# Fitting a minibinder to a Parcubacteria transglycosylase SLT domain

How can a small helical protein grip a surface where aromatic rings lie among charged side chains? Rings offer nonpolar area to bury, but charged groups give up water at a cost unless they find a partner. This is the problem posed by the target, a transglycosylase SLT domain-containing protein from the Parcubacteria group. All structures and binding outcomes here are computed, not measured.

Target sequence: MGLKLNNRLIFQITTLGLIMLASNITGFGGASFIPSVTSEVVEIKEVPPSEDKKVSIERTITVEEYIGNYFSDIPVMIEIAKCESRFRQHDGNGEVLHGEANPLDRGVMQINEFYHNENSSKLGYDILTLEGNTAYARVLFEKYGVKPWKSSSKCWGRTIAYSEYKDLAIN

Starting binder: SEVVAKMRPRPGEPPFTEEAYELMEQMWAVFQQIEALYDEGEEENAEEIEELEEELDELEAEWLEYARARLAAHARARAARAR

The two are predicted to dock like this:
Amino acid sequence: MGLKLNNRLIFQITTLGLIMLASNITGFGGASFIPSVTSEVVEIKEVPPSEDKKVSIERTITVEEYIGNYFSDIPVMIEIAKCESRFRQHDGNGEVLHGEANPLDRGVMQINEFYHNENSSKLGYDILTLEGNTAYARVLFEKYGVKPWKSSSKCWGRTIAYSEYKDLAIN
Amino acid sequence: SEVVAKMRPRPGEPPFTEEAYELMEQMWAVFQQIEALYDEGEEENAEEIEELEEELDELEAEWLEYARARLAAHARARAARAR
Repeated sequence: MGLKLNNRLIFQITTLGLIMLASNITGFGGASFIPSVTSEVVEIKEVPPSEDKKVSIERTITVEEYIGNYFSDIPVMIEIAKCESRFRQHDGNGEVLHGEANPLDRGVMQINEFYHNENSSKLGYDILTLEGNTAYARVLFEKYGVKPWKSSSKCWGRTIAYSEYKDLAIN
Repeated sequence: SEVVAKMRPRPGEPPFTEEAYELMEQMWAVFQQIEALYDEGEEENAEEIEELEEELDELEAEWLEYARARLAAHARARAARAR
């Protein structure tokens, strides 16, 4: 994964990406504006346990909720997802999100397609989907810890979630 | 390698040069060495992993410089034709 190459390049790209975040800090009476960016959603299909039941009911949740549920046991991964993609699998045109700093990074966890497409595919994960991206990110975390996301560590490395992760990794 | 041979630019982007594919081969080879050392044992191989990660960083810096320059040159060429 990428090591430190990155301070000035990451700063320039991060600065452009942060403009939208300032618009969400509206002080008192925060209902005075409508956010220009809506949260990405995903439909999940609940499969009933009964073999005779036919379910057509879909539930729609945000990608943020999906990630929060999936990584409830690894809170630092939720912070990483926020830092890497702002909880987006797709861009504003509906195409799979790709990285500003590294255009080969994909989706909500910004998994590098060049390094990881072959192995993820062999293991049955499609990293171009929310579910596959998220699940393969867990595989990477179990093998490498947070190293695959080192380039964004200035964003997530000061969080309480990371401090707790470090405490568990020590013992 | 097959992984590198399958790399394609995004729709609308210029093709990669032969030199870029050679760089990708080097990056892929170093990445595979790192991956194998992790599989063998991270603690036993920590120093070699660190050395290879530094090598990969240097290759990635070269790749990203190429990628940025390539897209900037392409954007200038498209803008010139649109005038």

The starting binder has 83 residues and three helices. Its nonpolar side chains gather around the target's Phe114 and Tyr115, while acidic ones meet the target's Lys143 and Lys147. Every change below is in the binder, and each mutant is made from and compared with the best design so far.

## 1. E35M + D57L

Would this mutant bind less well than the starting design?

Result: Yes, it is predicted to bind far less well. In helix 2, Glu35 trades its salt bridge to the target's Lys143 for methionine packing against Tyr144. In helix 3, Asp57 has no steady contact, and leucine only grazes the target's Gln12. The binder shifts, and its Glu42 replaces Glu53 as the partner of Lys147. Removing acids near these lysines may be costly, though neither change is tested alone.

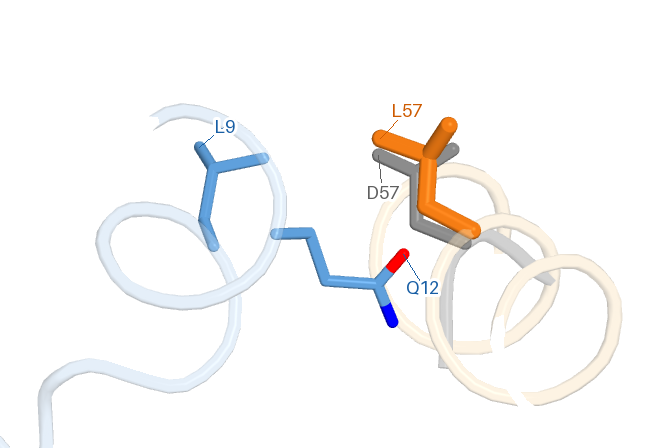
D57L near the target's Leu9 and Gln12, with the old binder laid onto the new pose, the old side chain gray, the new one orange and target residues blue. The close-ups each come from a single predicted structure, whose polar contacts are dashed; some don't hold up in repeat predictions, and the text doesn't count them.

## 2. E35K + E53R

Would these changes make binding worse or better?

Result: Far worse, the prediction says. The glutamates pair with the target's Lys143 and Lys147, whereas their positive replacements find no steady partner, plausibly because of repulsion. The binder moves, its Phe31 leaving the target's His116 and its Tyr38 losing a hydrogen bond to Lys147.

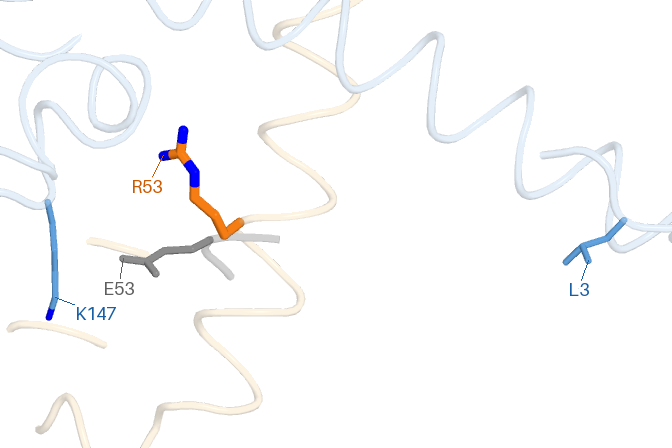
E53R with the target's Leu3 and Lys147.

## 3. E54Q + E60R

Would you expect this pair to help the binder engage the target?

Result: No, it should greatly hinder engagement. Position 54 in helix 3 has no steady contact either way. Glu60, however, packs against and hydrogen-bonds to the target's Tyr115. Arginine gives that up and brings positive charge close to the target's Lys150, a likely reason for the loss and the shifted pose.

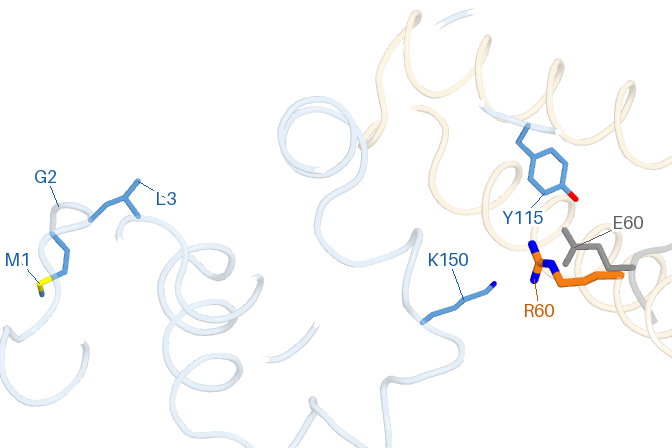
E60R with target residues including Tyr115 and Lys150.

## 4. V4A + D39Y

Would this mutant bind less well than the best design so far?

Result: Yes, weaker binding is predicted. Val4 in helix 1 rests against the target's Phe114, which the smaller alanine hardly reaches. Tyrosine at 39 in helix 2 gives up aspartate's salt bridge to the target's Lys143 and gains nothing steady. As the binder shifts, its Val3 leaves the target's Glu118 and its Glu35 leaves Lys143.

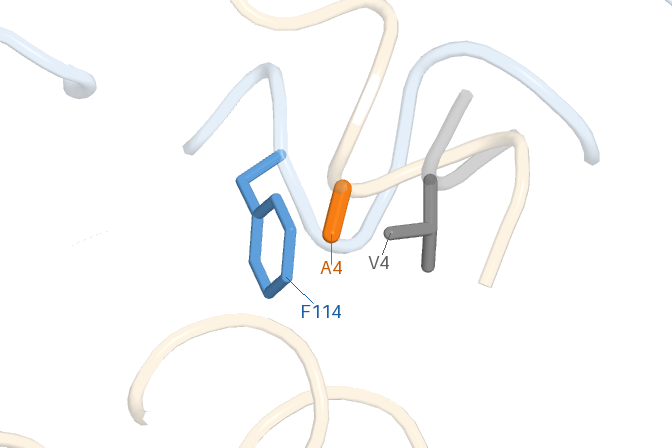
V4A beside the target's Phe114.

## 5. E53D

Would a shorter acid here make binding worse or better?

Result: Neither, as modelled. Position 53 in helix 3 switches its salt bridge from the target's Lys147 to Lys150, so keeping the charge may matter more than the partner. The binder's Glu35 also loses its bridge to Lys143 at no evident cost. The starting design stays in place.

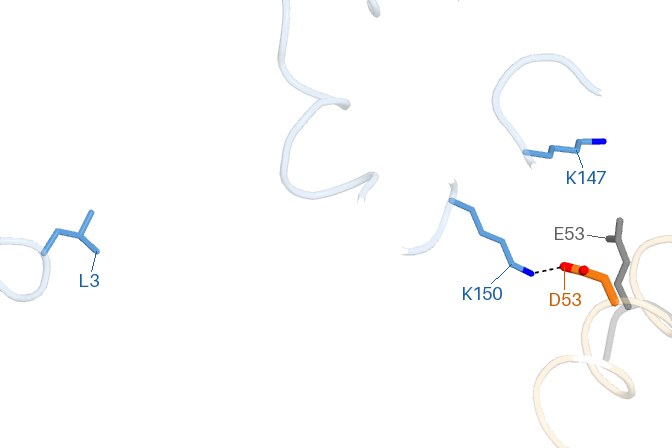
E53D with the target's Leu3, Lys147 and Lys150.

## 6. A36E

Would you expect an added acid in helix 2 to help?

Result: No, predicted engagement seems unaffected. Neither alanine nor glutamate makes steady contact with the target. The pose shifts and the binder's Glu53 now packs against the target's Lys147, but the change is not kept.

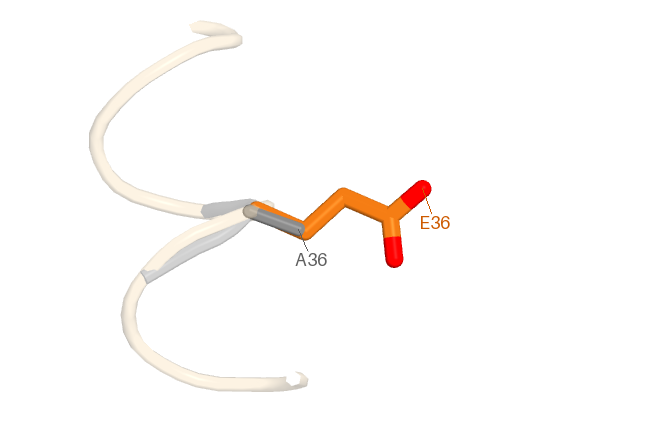
A36E, with the old binder laid onto the new pose and no target residue close enough to draw.

## 7. E60D

Would this mutant bind less well than the best design so far?

Result: No, it is predicted to bind better. Aspartate retains the hydrogen bond and packing with the target's Tyr115. In addition, the binder's Met27 now reaches that ring, and its Glu53 packs against the target's Lys147. The shorter side chain may let the surfaces settle closer together. E60D is carried forward.

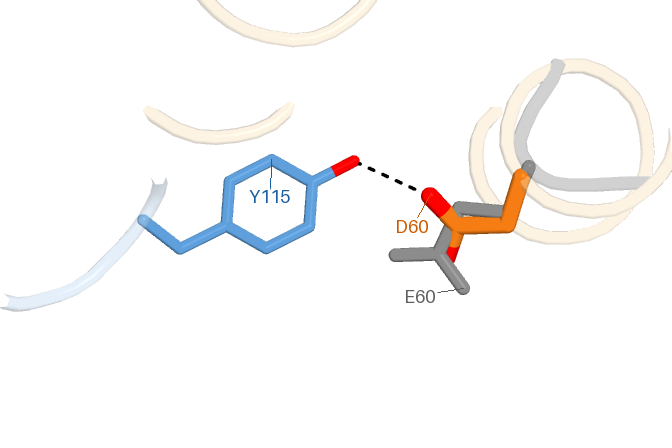
E60D beside the target's Tyr115, with the old binder laid onto the new pose.

## 8. V3P + D60E

Would these changes make binding worse or better?

Result: Worse, by prediction. Val3 lies against the target's Phe114 and Glu118, while proline only brushes Glu118 and may disturb helix 1. Glu60 still holds the target's Tyr115, but the pose shifts and the binder's Glu53 stops packing against Lys147. Since D60E undoes the previous gain, proline cannot take all the blame.

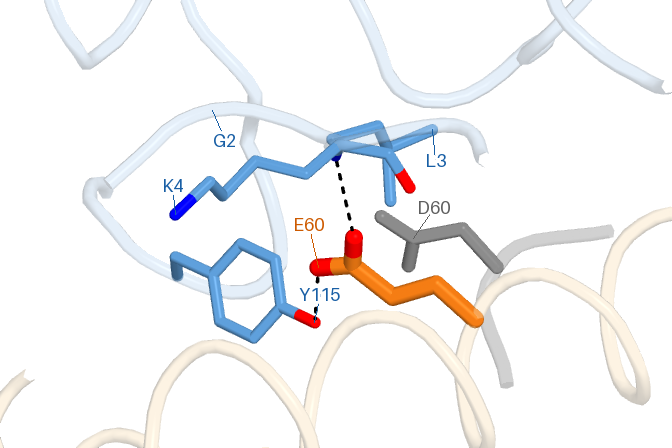
D60E with the target's Gly2, Leu3, Lys4 and Tyr115.

## 9. I49E

Would you expect this change to help engagement?

Result: No, the modelled outcome is about the same. Ile49 in helix 3 makes only glancing contact with the target's Lys147, and glutamate forms no steady contact despite its complementary charge. The change is not kept.

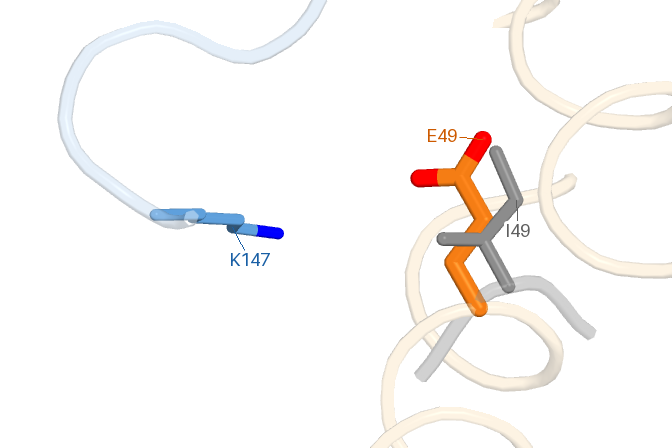
I49E near the target's Lys147.

## 10. M27I

Would this mutant bind less well than the best design so far?

Result: Yes, far less well in the prediction. Both residues pack from helix 2 against the target's Phe114 and Tyr115. What disappears is a salt bridge that the binder's Asp57 makes to the target's Lys150 in the E60D design. The contacts do not fully explain so large a drop, but branched isoleucine may fit the rings less comfortably than flexible methionine.

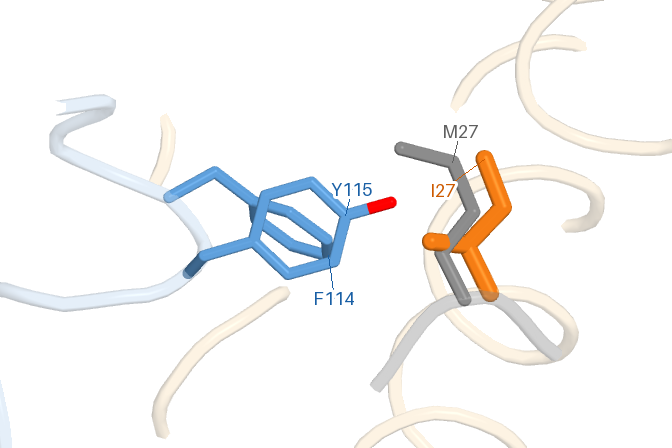
M27I against the target's Phe114 and Tyr115.

## 11. A69Q

Would this change make binding worse or better?

Result: Neither, according to the computation. This helix 3 position has no steady target contact with either side chain, so glutamine presumably stays in water. The change is not kept.

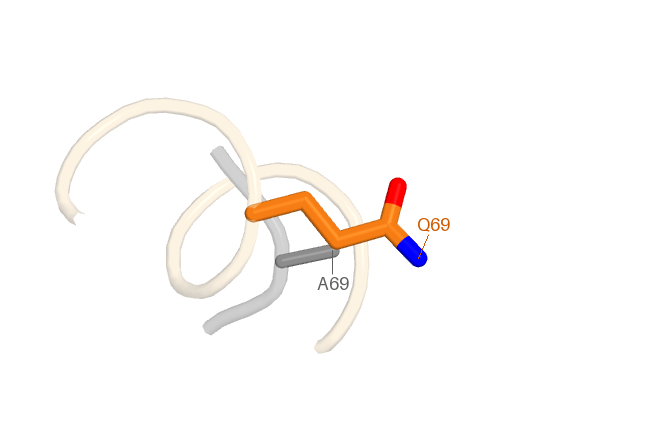
A69Q, with no target residue close enough to draw.

## 12. E53Y + E54Q

Would you expect these neutral replacements to help?

Result: No, they should hinder engagement. Glu53 packs against and salt-bridges to the target's Lys147, and Glu54 in the best design so far touches the target's Arg8. Neither replacement holds a steady contact, and the pose shifts. Lost negative charge facing basic residues is a plausible cause.

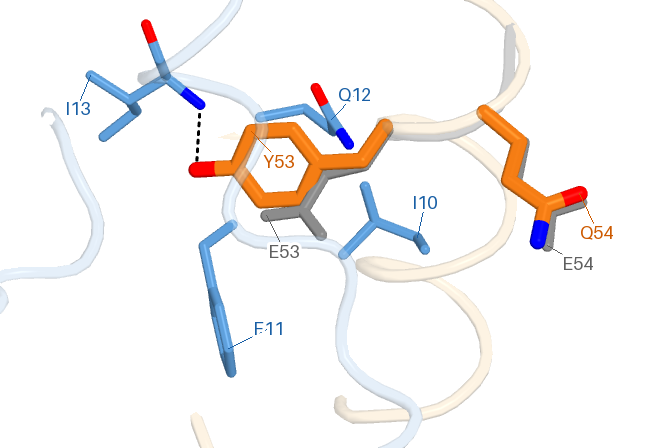
E53Y + E54Q with the target's Ile10, Phe11, Gln12 and Ile13, and the old binder laid onto the new pose.

## 13. R10Y + D57E

Would this mutant bind less well than the best design so far?

Result: Yes, the computed binding is weaker. In the loop after helix 1, tyrosine packs against the target's His98 as arginine does. Glu57 keeps the salt bridge to the target's Lys150 but loses aspartate's packing against Arg8. The binder shifts, and these modest differences do not reveal which change is responsible.

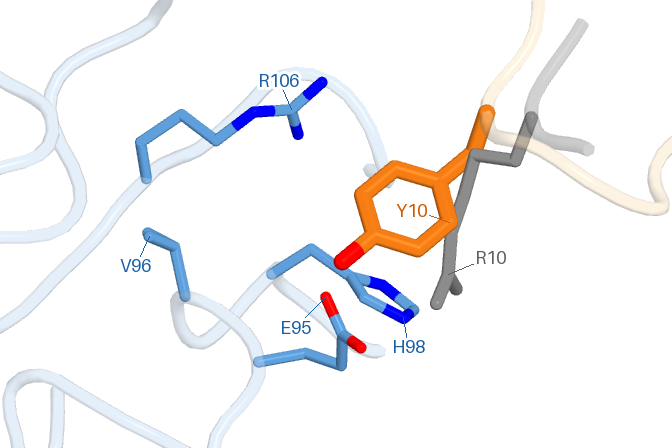
R10Y with the target's Glu95, Val96, His98 and Arg106.

## 14. M27Y + D57M

Would these changes make binding worse or better?

Result: Far worse, as predicted, and the mutant's position on the target is too uncertain to read contacts from. Tyrosine may be too bulky for Met27's place against the target's Phe114 and Tyr115. Methionine at 57, meanwhile, cannot reproduce aspartate's salt bridge to the target's Lys150.

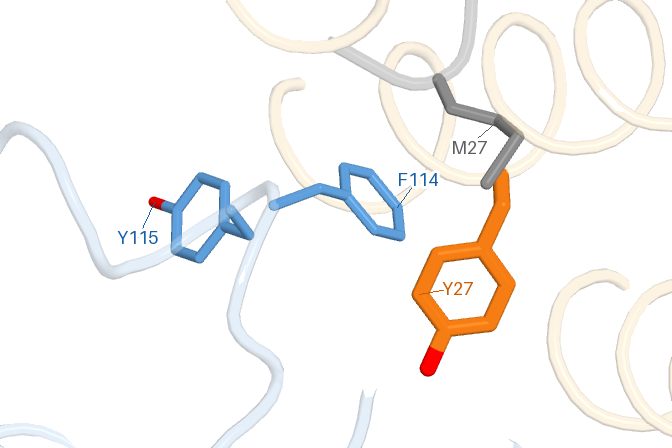
M27Y with the target's Phe114 and Tyr115.

## 15. Q32K + A67N

Would you expect this pair to help engagement?

Result: Yes, it should help. Gln32 in helix 2 has no steady contact, but lysine forms a salt bridge with the target's Glu118. Position 67 in helix 3 just skims the target's Pro103 before and after. The new charge pair is the likelier explanation, although neither change is isolated. Both are carried forward.

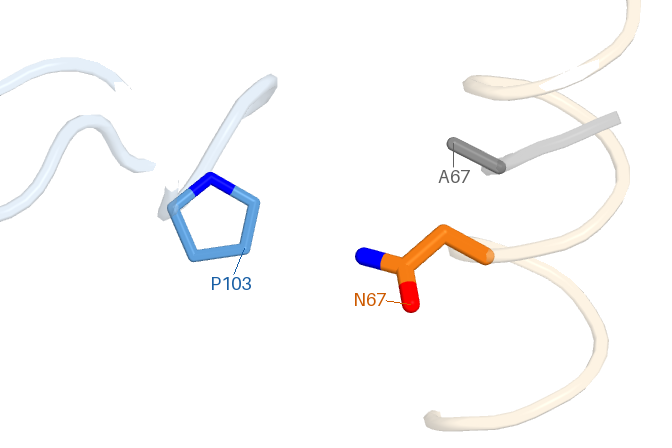
A67N near the target's Pro103.

## 16. D39E

Would this mutant bind less well than the best design so far?

Result: No, it is predicted to bind about as well. The longer acid loses Asp39's salt bridge to the target's Lys143, which suggests that this pairing contributes little. The change is not kept.

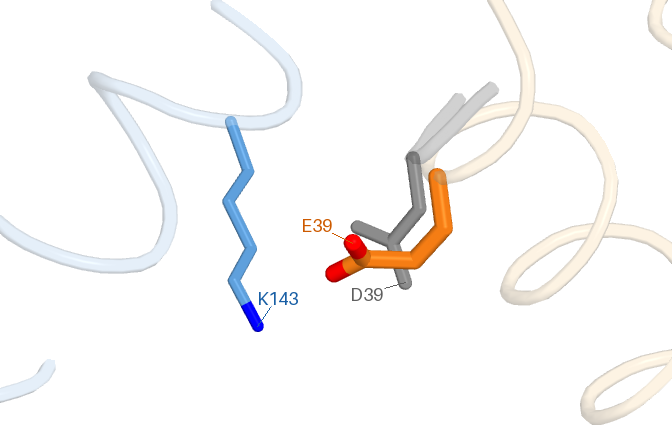
D39E near the target's Lys143.

## What does this target want from a binder?

The best design overall is mutant 15, carrying Q32K + E60D + A67N. It is predicted to bind far better than the starting design, with a confidently modelled interface.

Final binder: SEVVAKMRPRPGEPPFTEEAYELMEQMWAVFKQIEALYDEGEEENAEEIEELEEELDELDAEWLEYNRARLAAHARARAARAR

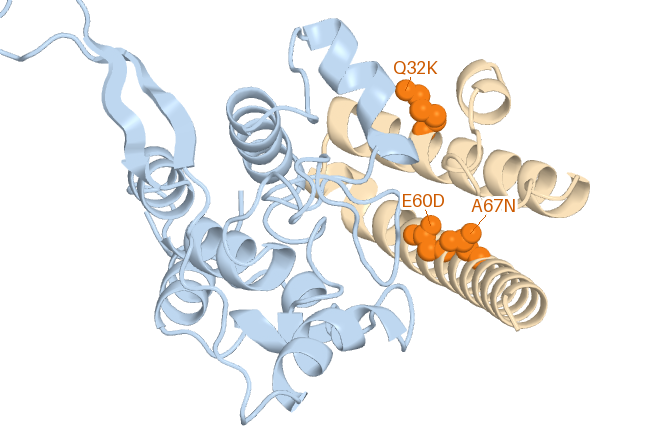
The final complex, with the target pale blue, the binder pale orange and side chains that differ from the start as orange spheres.

The predictions favor a nonpolar cradle for the target's aromatic rings. The binder's Val3, Val4, Met7, Met24, Met27 and Trp28 surround Phe114, while Met27, Trp28, Phe31 and Leu56 meet Tyr115. At position 27, methionine is strongly preferred to isoleucine. At position 60, a short acid that hydrogen-bonds to Tyr115 does best.

Around this core, the predictions favor matched charges: binder acids at 53 and 57 facing the target's Lys147 and Lys150, and probably lysine at 32 facing Glu118. Salt bridges to Lys143 appear more dispensable. The binder's Arg10, Tyr38, Trp63 and Leu64 complete the rim against the target's His98, Tyr144, Leu104 and Asn102, respectively.

The designs predicted to fare poorly suggest what to avoid: positive charge facing the target's lysines, neutral replacements for the helix 3 acids, branching or bulk at 27, and reduced cover over Phe114. Changes that make no steady contact, as at 36, 49 and 69, bring no predicted gain.